Shaping an antibody against CcmA

The surface our antibody covered was a run of strands and neighbouring loops, rich in leucine, valine and proline, drawn largely from the two ends of the target chain. That target was CcmA, the ATP-binding protein of a heme ABC exporter from Nevskiaceae.

Here is the target, possibly a single domain: MALLDLADISFGRGQRTLAEALSLSIAPGTVVHLTGPNGAGKTTLLEIAAGLRRPWQGQRQCHTSLHWLGHRNALAASLSPLQNLESWADLQVDITVSGRSALQALGVDRVRNRPCRDLSAGQKRRSALARLMMAQRPLWILDEPFDGLDQAGLADLADLFNAQTERAGAILVTSHQPLPARIKSQCVLPLQVAP

And here is the starting antibody Fv: VH: QVQLVQSGAEVRKPGASTKVSCKASGYTSNRYADHWVRQAPGQGLEWMGIIMDAVKFKTYAQKLQGRVTMTRDTSTSTVYMELSSLRSEDTAVYYCARVNAFINPDKELEDYWGQGTLVTVSS VL: QSVLTQPSSVSGTPGQRVTISCSGSSSDIGDAEVNWYQQLPGTAPKLLIYGNNKRPSGVPDRFSGSKSGTSASLAISGLQSEDEADYYCAASWNGVSLNVFGGGTKLTVL

Computed backbone of the complex, before any changes:
Amino acid sequence: MALLDLADISFGRGQRTLAEALSLSIAPGTVVHLTGPNGAGKTTLLEIAAGLRRPWQGQRQCHTSLHWLGHRNALAASLSPLQNLESWADLQVDITVSGRSALQALGVDRVRNRPCRDLSAGQKRRSALARLMMAQRPLWILDEPFDGLDQAGLADLADLFNAQTERAGAILVTSHQPLPARIKSQCVLPLQVAP
Amino acid sequence: QVQLVQSGAEVRKPGASTKVSCKASGYTSNRYADHWVRQAPGQGLEWMGIIMDAVKFKTYAQKLQGRVTMTRDTSTSTVYMELSSLRSEDTAVYYCARVNAFINPDKELEDYWGQGTLVTVSS
Amino acid sequence: QSVLTQPSSVSGTPGQRVTISCSGSSSDIGDAEVNWYQQLPGTAPKLLIYGNNKRPSGVPDRFSGSKSGTSASLAISGLQSEDEADYYCAASWNGVSLNVFGGGTKLTVL
Repeated sequence: MALLDLADISFGRGQRTLAEALSLSIAPGTVVHLTGPNGAGKTTLLEIAAGLRRPWQGQRQCHTSLHWLGHRNALAASLSPLQNLESWADLQVDITVSGRSALQALGVDRVRNRPCRDLSAGQKRRSALARLMMAQRPLWILDEPFDGLDQAGLADLADLFNAQTERAGAILVTSHQPLPARIKSQCVLPLQVAP
Repeated sequence: QVQLVQSGAEVRKPGASTKVSCKASGYTSNRYADHWVRQAPGQGLEWMGIIMDAVKFKTYAQKLQGRVTMTRDTSTSTVYMELSSLRSEDTAVYYCARVNAFINPDKELEDYWGQGTLVTVSS
Repeated sequence: QSVLTQPSSVSGTPGQRVTISCSGSSSDIGDAEVNWYQQLPGTAPKLLIYGNNKRPSGVPDRFSGSKSGTSASLAISGLQSEDEADYYCAASWNGVSLNVFGGGTKLTVL
């Protein structure tokens, strides 16, 4: 049973058409790596899949809760990682893991109380990714989640991906690099740039 | 070993449609992506589109959008490419190609091609 | 129209080393890997190189590939008469090719 169905969608930016008659069905246990050159519409497709942007035509049906992580970390720069995660958690109904436990699992507990403006790009990205652990949602839609991570961070996120698929969750993800090879059962889904 | 066997050569008039088939033998998985690529006489390869059954995904080359449709019949392991509103410049050999859509770090890339189907568009 | 540029032809004599270039814009090839295909006369293309420099089983090690920035190269050492064919580069992501084929290079073995 699909977690997300996109049926015959079209979309673009301004007057430029990026996709027509595009269909996509995301099944449990799948990592779908959306690939293609810059400007192919990868971010736009993720935003449509997440329900943050309406397609010009076609339909989206999402049958589950989801996590969205866009290009930005969505962290208030004056607040600490822990403050950011707790403020976010207060707005959610499905929290099962504390922000501190999630930060510890992602190796950023020692900076949990520092303002985010003082953190490295990798520490900020790990802090944003902690939300994935705090609520169990069957679908993850992630825009460049590996960006800014060192090798240890890449391995940690790859392990989160495998844990998600092992529990029959799914991930729709962009990355300008190949995903870490340790991610099991990744499906490459190429988008094209119009000639 | 997977073999891709395509339907036979066709002659069509301008404005008609053609539907080329590509049947996989020796295969039982939906973990492949199927491409269609065409080659006009004396010319290079032109990608037409992709279909991936496991995620129900398809997309087409933008210059062919609105004229091309790709479908899959899983019961017969056959992929179809239909091109409508044919023009003389659509005269080409049409190839189906198959690549593993799911990355397995323990296996090399699997890449298979059909024998090609000549479609001639003439009045 | 091809967005990857290849020379239209190259030639060599048996035993020589030849190279075939493939270049494109940053948006067409910059983040991509490059596949190379061989097309013998009257046959379908066959994969020679994927992931810039990886050979599938059955491809002789005299075929090699490389990529630097927006340029890629196929090298054929120890040239043989059966290498006479058309050669295409293509942009790929983990071996999955897209609509970005080079225009093709005809290799003539003298």

Every structure and effect here came from computational prediction, not measurement. Numbering runs sequentially along each chain, without an antibody scheme. Antibody residues are introduced as heavy-chain or light-chain, and the residues they touch are CcmA's. The starting design served as the current lead until replaced.

1. We began with heavy-chain Arg31Gln, Phe102His and Pro105Ser. The phenylalanine had rested against Ser185 and Cys187, while the arginine grazed Ser185 and the proline Ala181. With these swaps, the modelled complex seemed far more loosely bound. No reliable pose emerged, so contacts could not explain why.

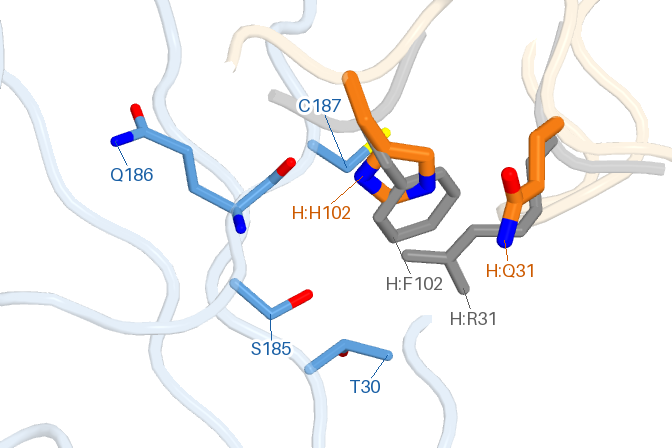
Heavy-chain Phe102His and Arg31Gln, old side chains gray and new ones orange, with target Ser185 and Cys187 in blue. The close-ups each come from a single predicted structure, whose polar contacts are dashed; the description keeps to bonds found in a majority of the models.

2. Next came heavy-chain Val55Ile and Lys58Gly with light-chain Asn99Asp. The valine had contacted Leu24, Ser25 and Cys187, the lysine brushed Ser23, and the asparagine hydrogen-bonded to Gln192. Incorporating these was predicted to reduce affinity sharply. The antibody could not be placed confidently, leaving the cause open.

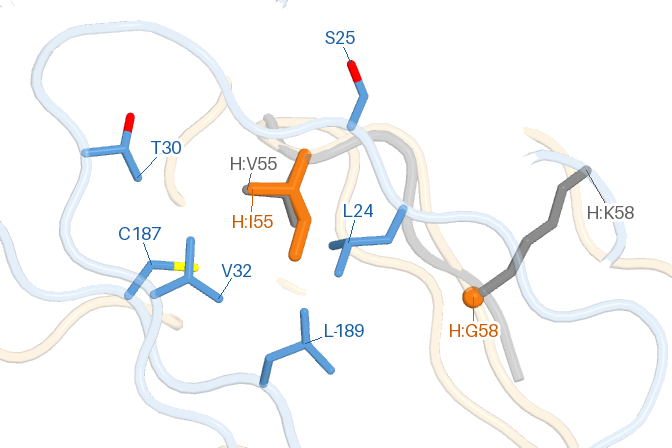
Heavy-chain Val55Ile and Lys58Gly, overlaid on the earlier pose, near target Leu24, Ser25 and Cys187.

3. We looked at heavy-chain Arg31Leu with light-chain Val96Ile, where the arginine had skimmed Ser185 and the valine sat against Val188. The predicted call was much reduced binding. There was no trustworthy arrangement to interpret.

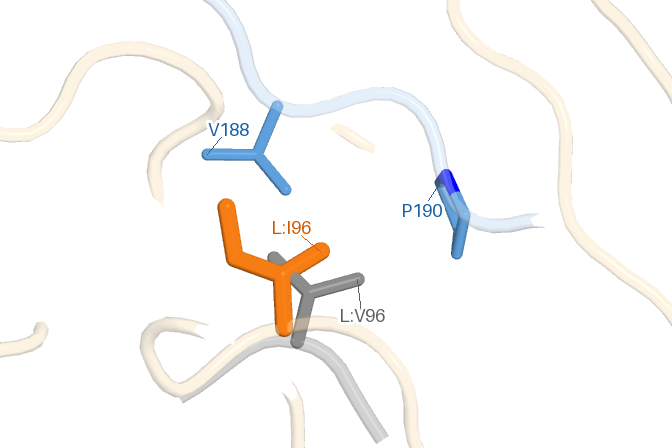
Light-chain Val96Ile beside target Val188 and Pro190.

4. Light-chain Asn99Pro replaced the asparagine that hydrogen-bonded to Gln192. In this variant, the predicted interaction was strengthened, and it became the current lead. Proline only grazed Gln192, but heavy-chain Ile103 gained a backbone hydrogen bond with Ser185, heavy-chain Pro105 reached Lys184, and light-chain Trp93 met His33. Some heavy-chain packing against Leu24 and Pro190 disappeared. The benefit probably came from the interface resettling.

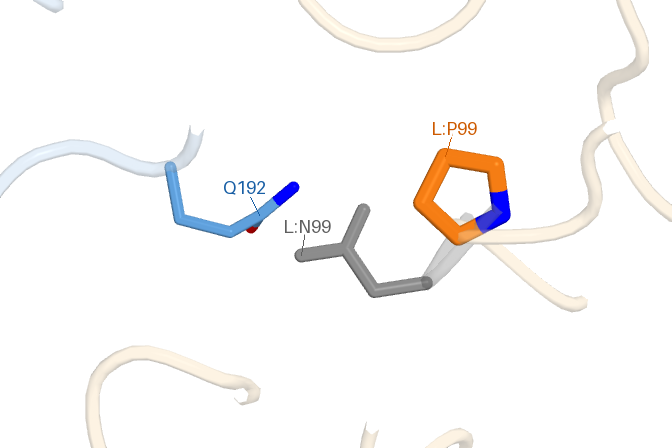
Light-chain Asn99Pro near target Gln192, with the earlier antibody overlaid on the variant's pose.

5. Heavy-chain Phe102Trp and Asn104Ser changed a ring now lying against Thr30 and Cys187, and an asparagine without a steady partner. With both, the modelled complex seemed more loosely bound. Tryptophan met Gln186 and Cys187, and serine brushed Lys184. The recently gained Ser185 bond and His33 contact vanished, which may explain the cost.

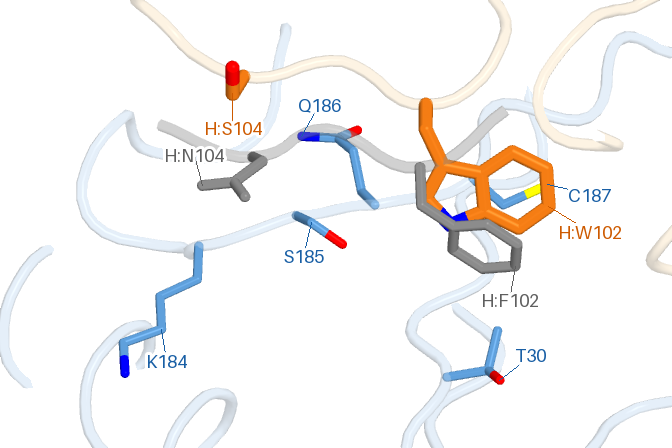
Heavy-chain Phe102Trp and Asn104Ser near target Lys184, Gln186 and Cys187.

6. Heavy-chain Phe102Trp then came alone, enlarging that ring against Thr30 and Cys187. Incorporating it was predicted to reduce affinity greatly. Tryptophan kept both partners, and heavy-chain Ala101 gained a backbone bond with Val188, but contacts with His33 and Lys184 were lost elsewhere. Perhaps this loop could not house the larger ring without shifting its neighbours.

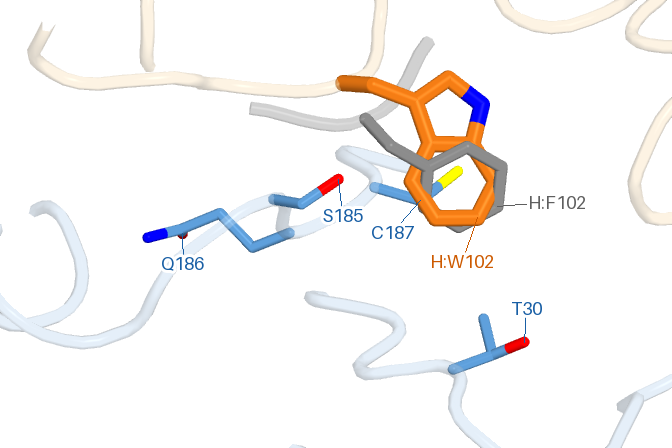
Heavy-chain Phe102Trp beside target Thr30 and Cys187.

7. We looked at heavy-chain Ala101Pro together with Phe102Trp. The alanine had lightly touched Gln186 through Val188, and the phenylalanine lay against Thr30 and Cys187. The prediction was enhanced binding, and both swaps entered the current lead. Proline pressed against Cys187 and bonded to the Val188 backbone, while tryptophan spanned Thr30, Ser185, Gln186 and Cys187. Only the proline distinguished this from variant 6, which also had the Val188 bond, so its rigidity plausibly shaped the loop to suit tryptophan.

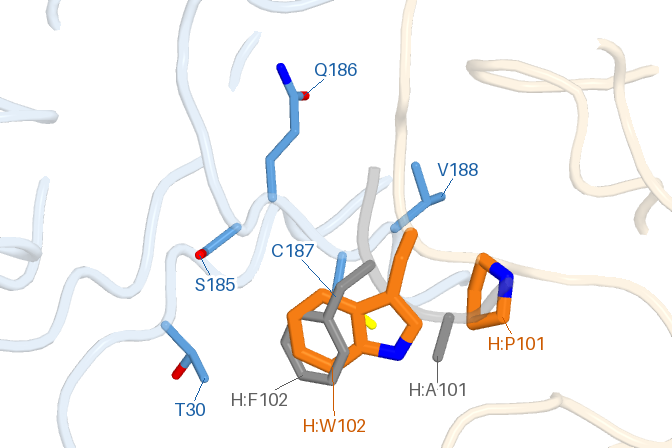
Heavy-chain Ala101Pro and Phe102Trp along target Thr30 and Ser185 through Val188.

8. Heavy-chain Lys56Met and Trp102Phe came with light-chain Asn94Ile. The lysine had touched Ser25, the tryptophan its broad patch, and the asparagine Pro178 and Val188. In this variant, the computed interaction was greatly weakened. Methionine kept Ser25, but phenylalanine missed Thr30 and Ser185, and isoleucine missed Val188. The reduced coverage probably mattered, though no swap was isolated.

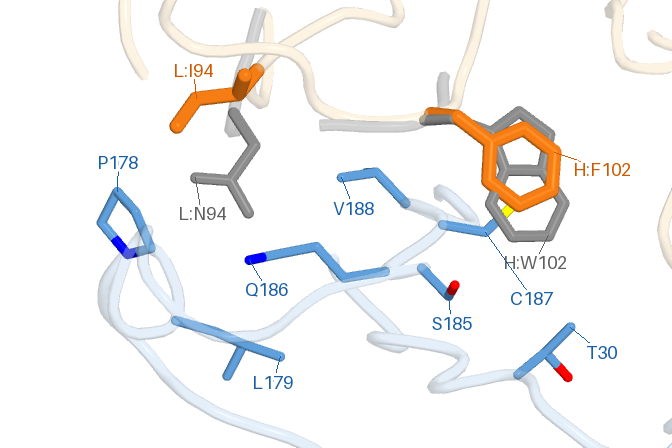
Heavy-chain Trp102Phe and light-chain Asn94Ile near target Thr30, Pro178 and Cys187.

9. Heavy-chain Ile103Pro joined light-chain Asp31Ala and Glu33Asp. The isoleucine had contacted Val188 and bonded to the Gln186 backbone, the aspartate met His176, and the glutamate grazed Pro178. With these swaps, the predicted complex seemed far looser. Proline kept the packing but, having no backbone amide hydrogen, lost the bond, a plausible cause. Both light-chain contacts also faded.

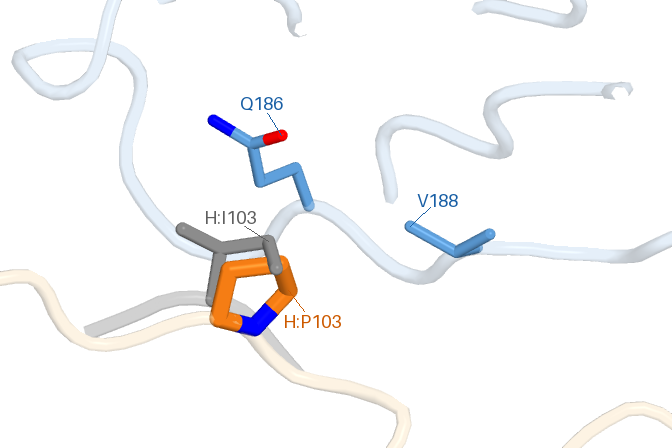
Heavy-chain Ile103Pro beside target Gln186 and Val188.

10. Heavy-chain Phe57Ile replaced a ring nestled among Leu22, Leu24 and Leu189. This swap alone was predicted to cut affinity steeply. No dependable pose remained, but a smaller, branched side chain presumably could not bridge those leucines.

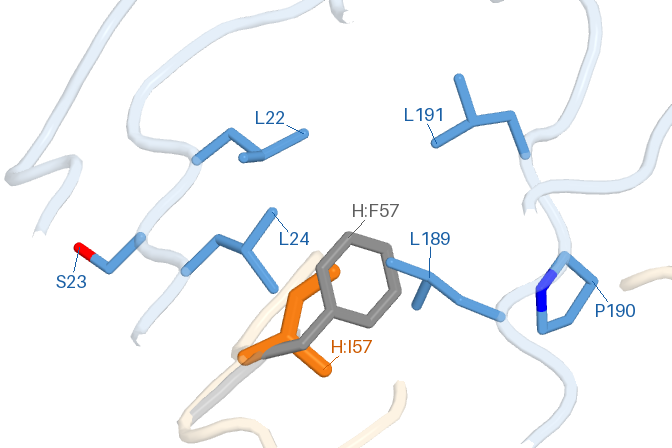
Heavy-chain Phe57Ile among target Leu22, Leu24 and Leu189.

11. We turned to heavy-chain Ala54Asn, Thr59Ser and Pro101Thr. The alanine had no steady partner, the threonine skimmed Pro190 and Gln192, and the proline held Cys187 and Val188. The predicted call was much weaker binding. The new Thr101 kept the Val188 bond but lost Cys187, Asn54 grazed Cys187, and Ser59 made no lasting contact. Heavy-chain Trp102 lost Thr30 and heavy-chain Ile103 its Gln186 bond, again suggesting that proline organized the loop.

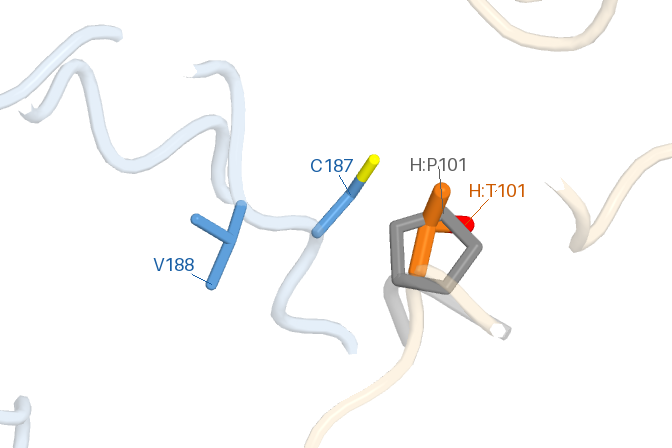
Heavy-chain Pro101Thr beside target Cys187 and Val188.

12. Heavy-chain Met52Asn changed a side chain resting on Leu189. In this variant, the predicted interaction was weakened. Asparagine scarcely reached Cys187 and Leu189, and was probably too short and polar for this greasy spot.

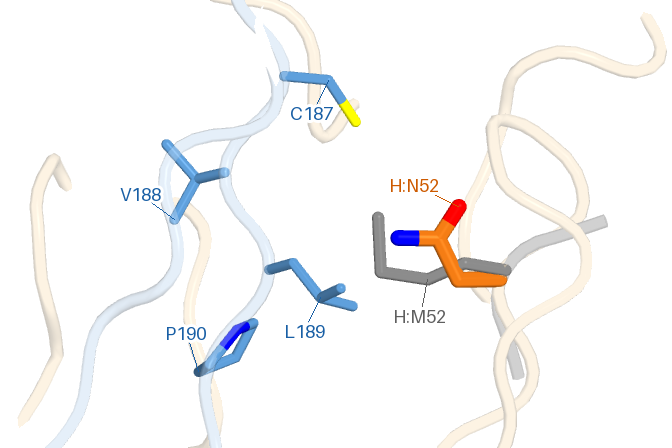
Heavy-chain Met52Asn near target Cys187 and Leu189.

13. Heavy-chain Phe57His accompanied light-chain Asn94Tyr and Leu98Val. The phenylalanine had covered the leucine patch, the asparagine Pro178 and Val188, and the leucine Pro190. With these swaps, the modelled complex seemed less tightly bound. Histidine and tyrosine bonded to the backbones of Ser23 and Leu179 respectively, and valine kept Pro190. Those bonds perhaps failed to repay the packing these positions lost against Leu24 and Val188.

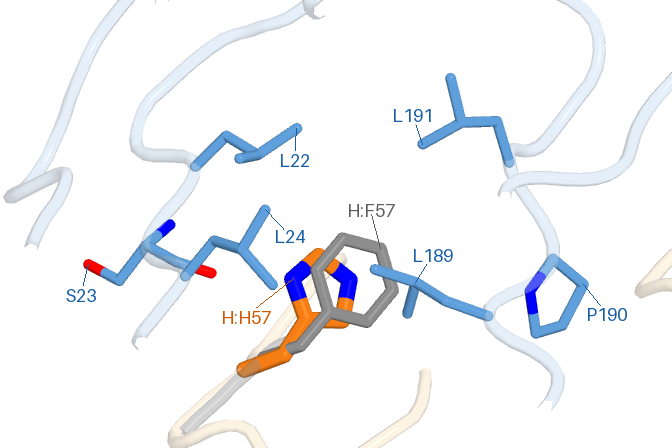
Heavy-chain Phe57His near target Leu22, Ser23, Leu24 and Leu189.

14. Heavy-chain Ala33Ser came with light-chain Ile29Leu and Pro99Asn, all at positions without steady target contact. Incorporating them was predicted to boost affinity, and all three joined the current lead. The restored asparagine now lay against Pro190 and bonded to the Leu191 backbone, instead of its original partner Gln192. Light-chain Trp93 also gained Val188. The new bond may have helped, but the other swaps, though still out of contact, could have adjusted the loops.

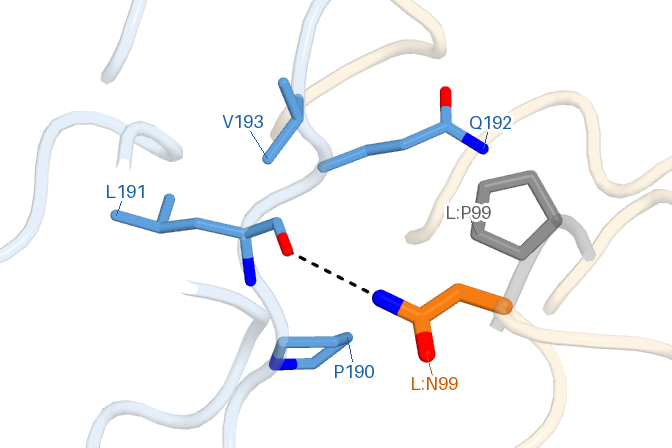
Light-chain Pro99Asn beside target Pro190, Leu191 and Gln192.

15. We examined heavy-chain Lys56Gly and Phe57Tyr with light-chain Asn94Gly. The lysine had touched Ser25, the phenylalanine Leu24 and Leu189, and the asparagine Ala181 and the Leu179 backbone. The prediction was reduced binding. Gly56 and Tyr57 bonded to the backbones of Leu24 and Pro190 respectively, but Gly94 lost contact. That loss, or the glycines' flexibility, may have outweighed the gains.

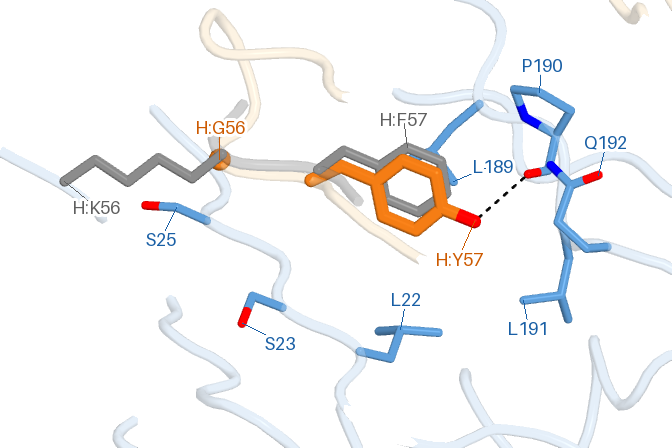
Heavy-chain Phe57Tyr and Lys56Gly near target Ser25, Leu189 and Pro190.

16. Heavy-chain Phe57Leu and Pro101Glu were combined with light-chain Asn94Gly. The ring had covered Leu24 and Leu189, while the proline bonded to Val188 and the asparagine to Leu179. In this variant, the computed interaction was severely weakened. Its placement was too uncertain to show which change mattered.

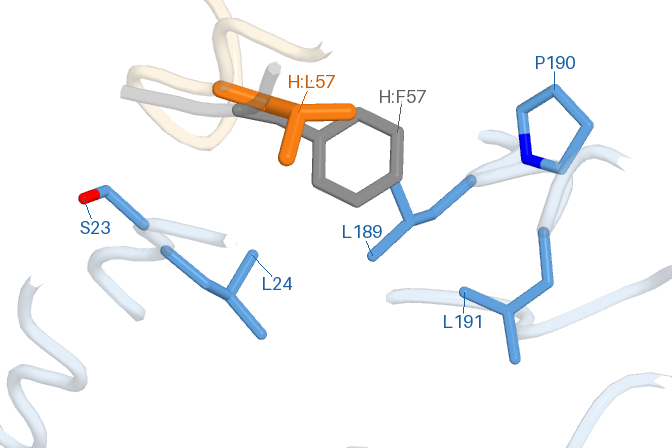
Heavy-chain Phe57Leu near target Leu24 and Leu189.

17. Heavy-chain Lys58Val and Trp102Arg replaced a lysine brushing Ala21 through Ser23 and the tryptophan covering Thr30 and Ser185 through Cys187. With this pair, the modelled complex seemed much more loosely bound. No convincing pose appeared, though a flexible, charged arginine was probably a poor substitute for the broad ring.

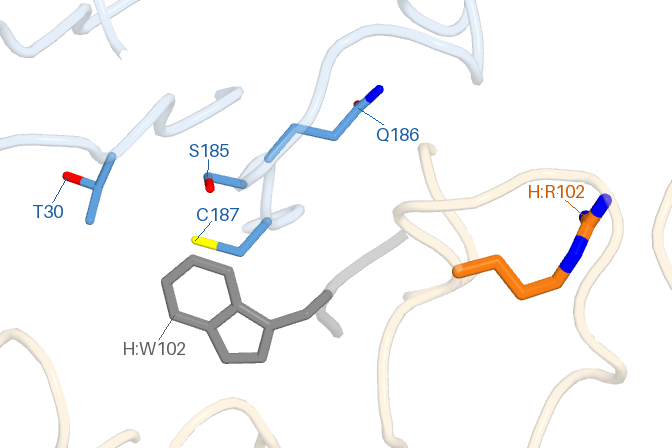
Heavy-chain Trp102Arg, overlaid on the earlier pose, near target Thr30 and Ser185 through Cys187.

The best design overall was variant 14: VH: QVQLVQSGAEVRKPGASTKVSCKASGYTSNRYSDHWVRQAPGQGLEWMGIIMDAVKFKTYAQKLQGRVTMTRDTSTSTVYMELSSLRSEDTAVYYCARVNPWINPDKELEDYWGQGTLVTVSS VL: QSVLTQPSSVSGTPGQRVTISCSGSSSDLGDAEVNWYQQLPGTAPKLLIYGNNKRPSGVPDRFSGSKSGTSASLAISGLQSEDEADYYCAASWNGVSLNVFGGGTKLTVL

It differed from the start by heavy-chain Ala33Ser, Ala101Pro and Phe102Trp and light-chain Ile29Leu. Its interface was confidently modelled, and its predicted binding was far better than the starting design's.

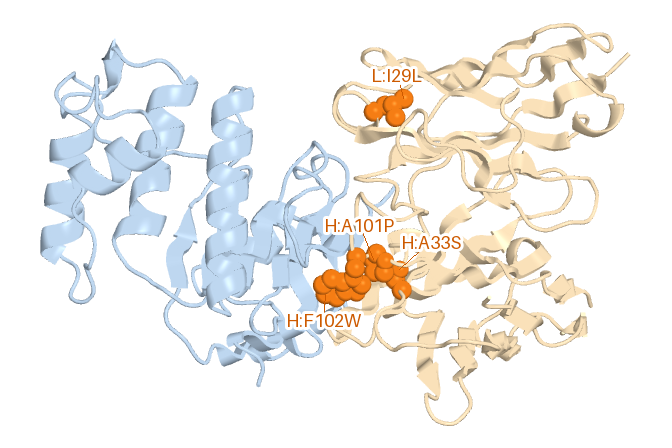
The whole final complex, with CcmA pale blue, the antibody pale orange, and side chains differing from the start as orange spheres.

So what did this target want? The predictions favored a heavy-chain loop paired with the backbone of target Gln186 and Val188, using proline at 101, tryptophan at 102 provided that proline was present, and a hydrophobic residue able to donate a backbone hydrogen bond at 103. Over the leucine patch and Cys187, they favored heavy-chain phenylalanine at 57, supported by nonpolar Met52 and Val55.

In the favored light chain, Trp93 spread across target His33, Thr35, Pro178 and Val188, while asparagines at 94 and 99 bonded to exposed target backbone, although the preference at 99 appeared to depend on context. The predictions argued against isoleucine at heavy-chain 57 and a short polar residue at 52. Less directly, because those swaps came in groups, they also discouraged removing heavy-chain Pro101, putting a charge at 102, or placing proline at 103.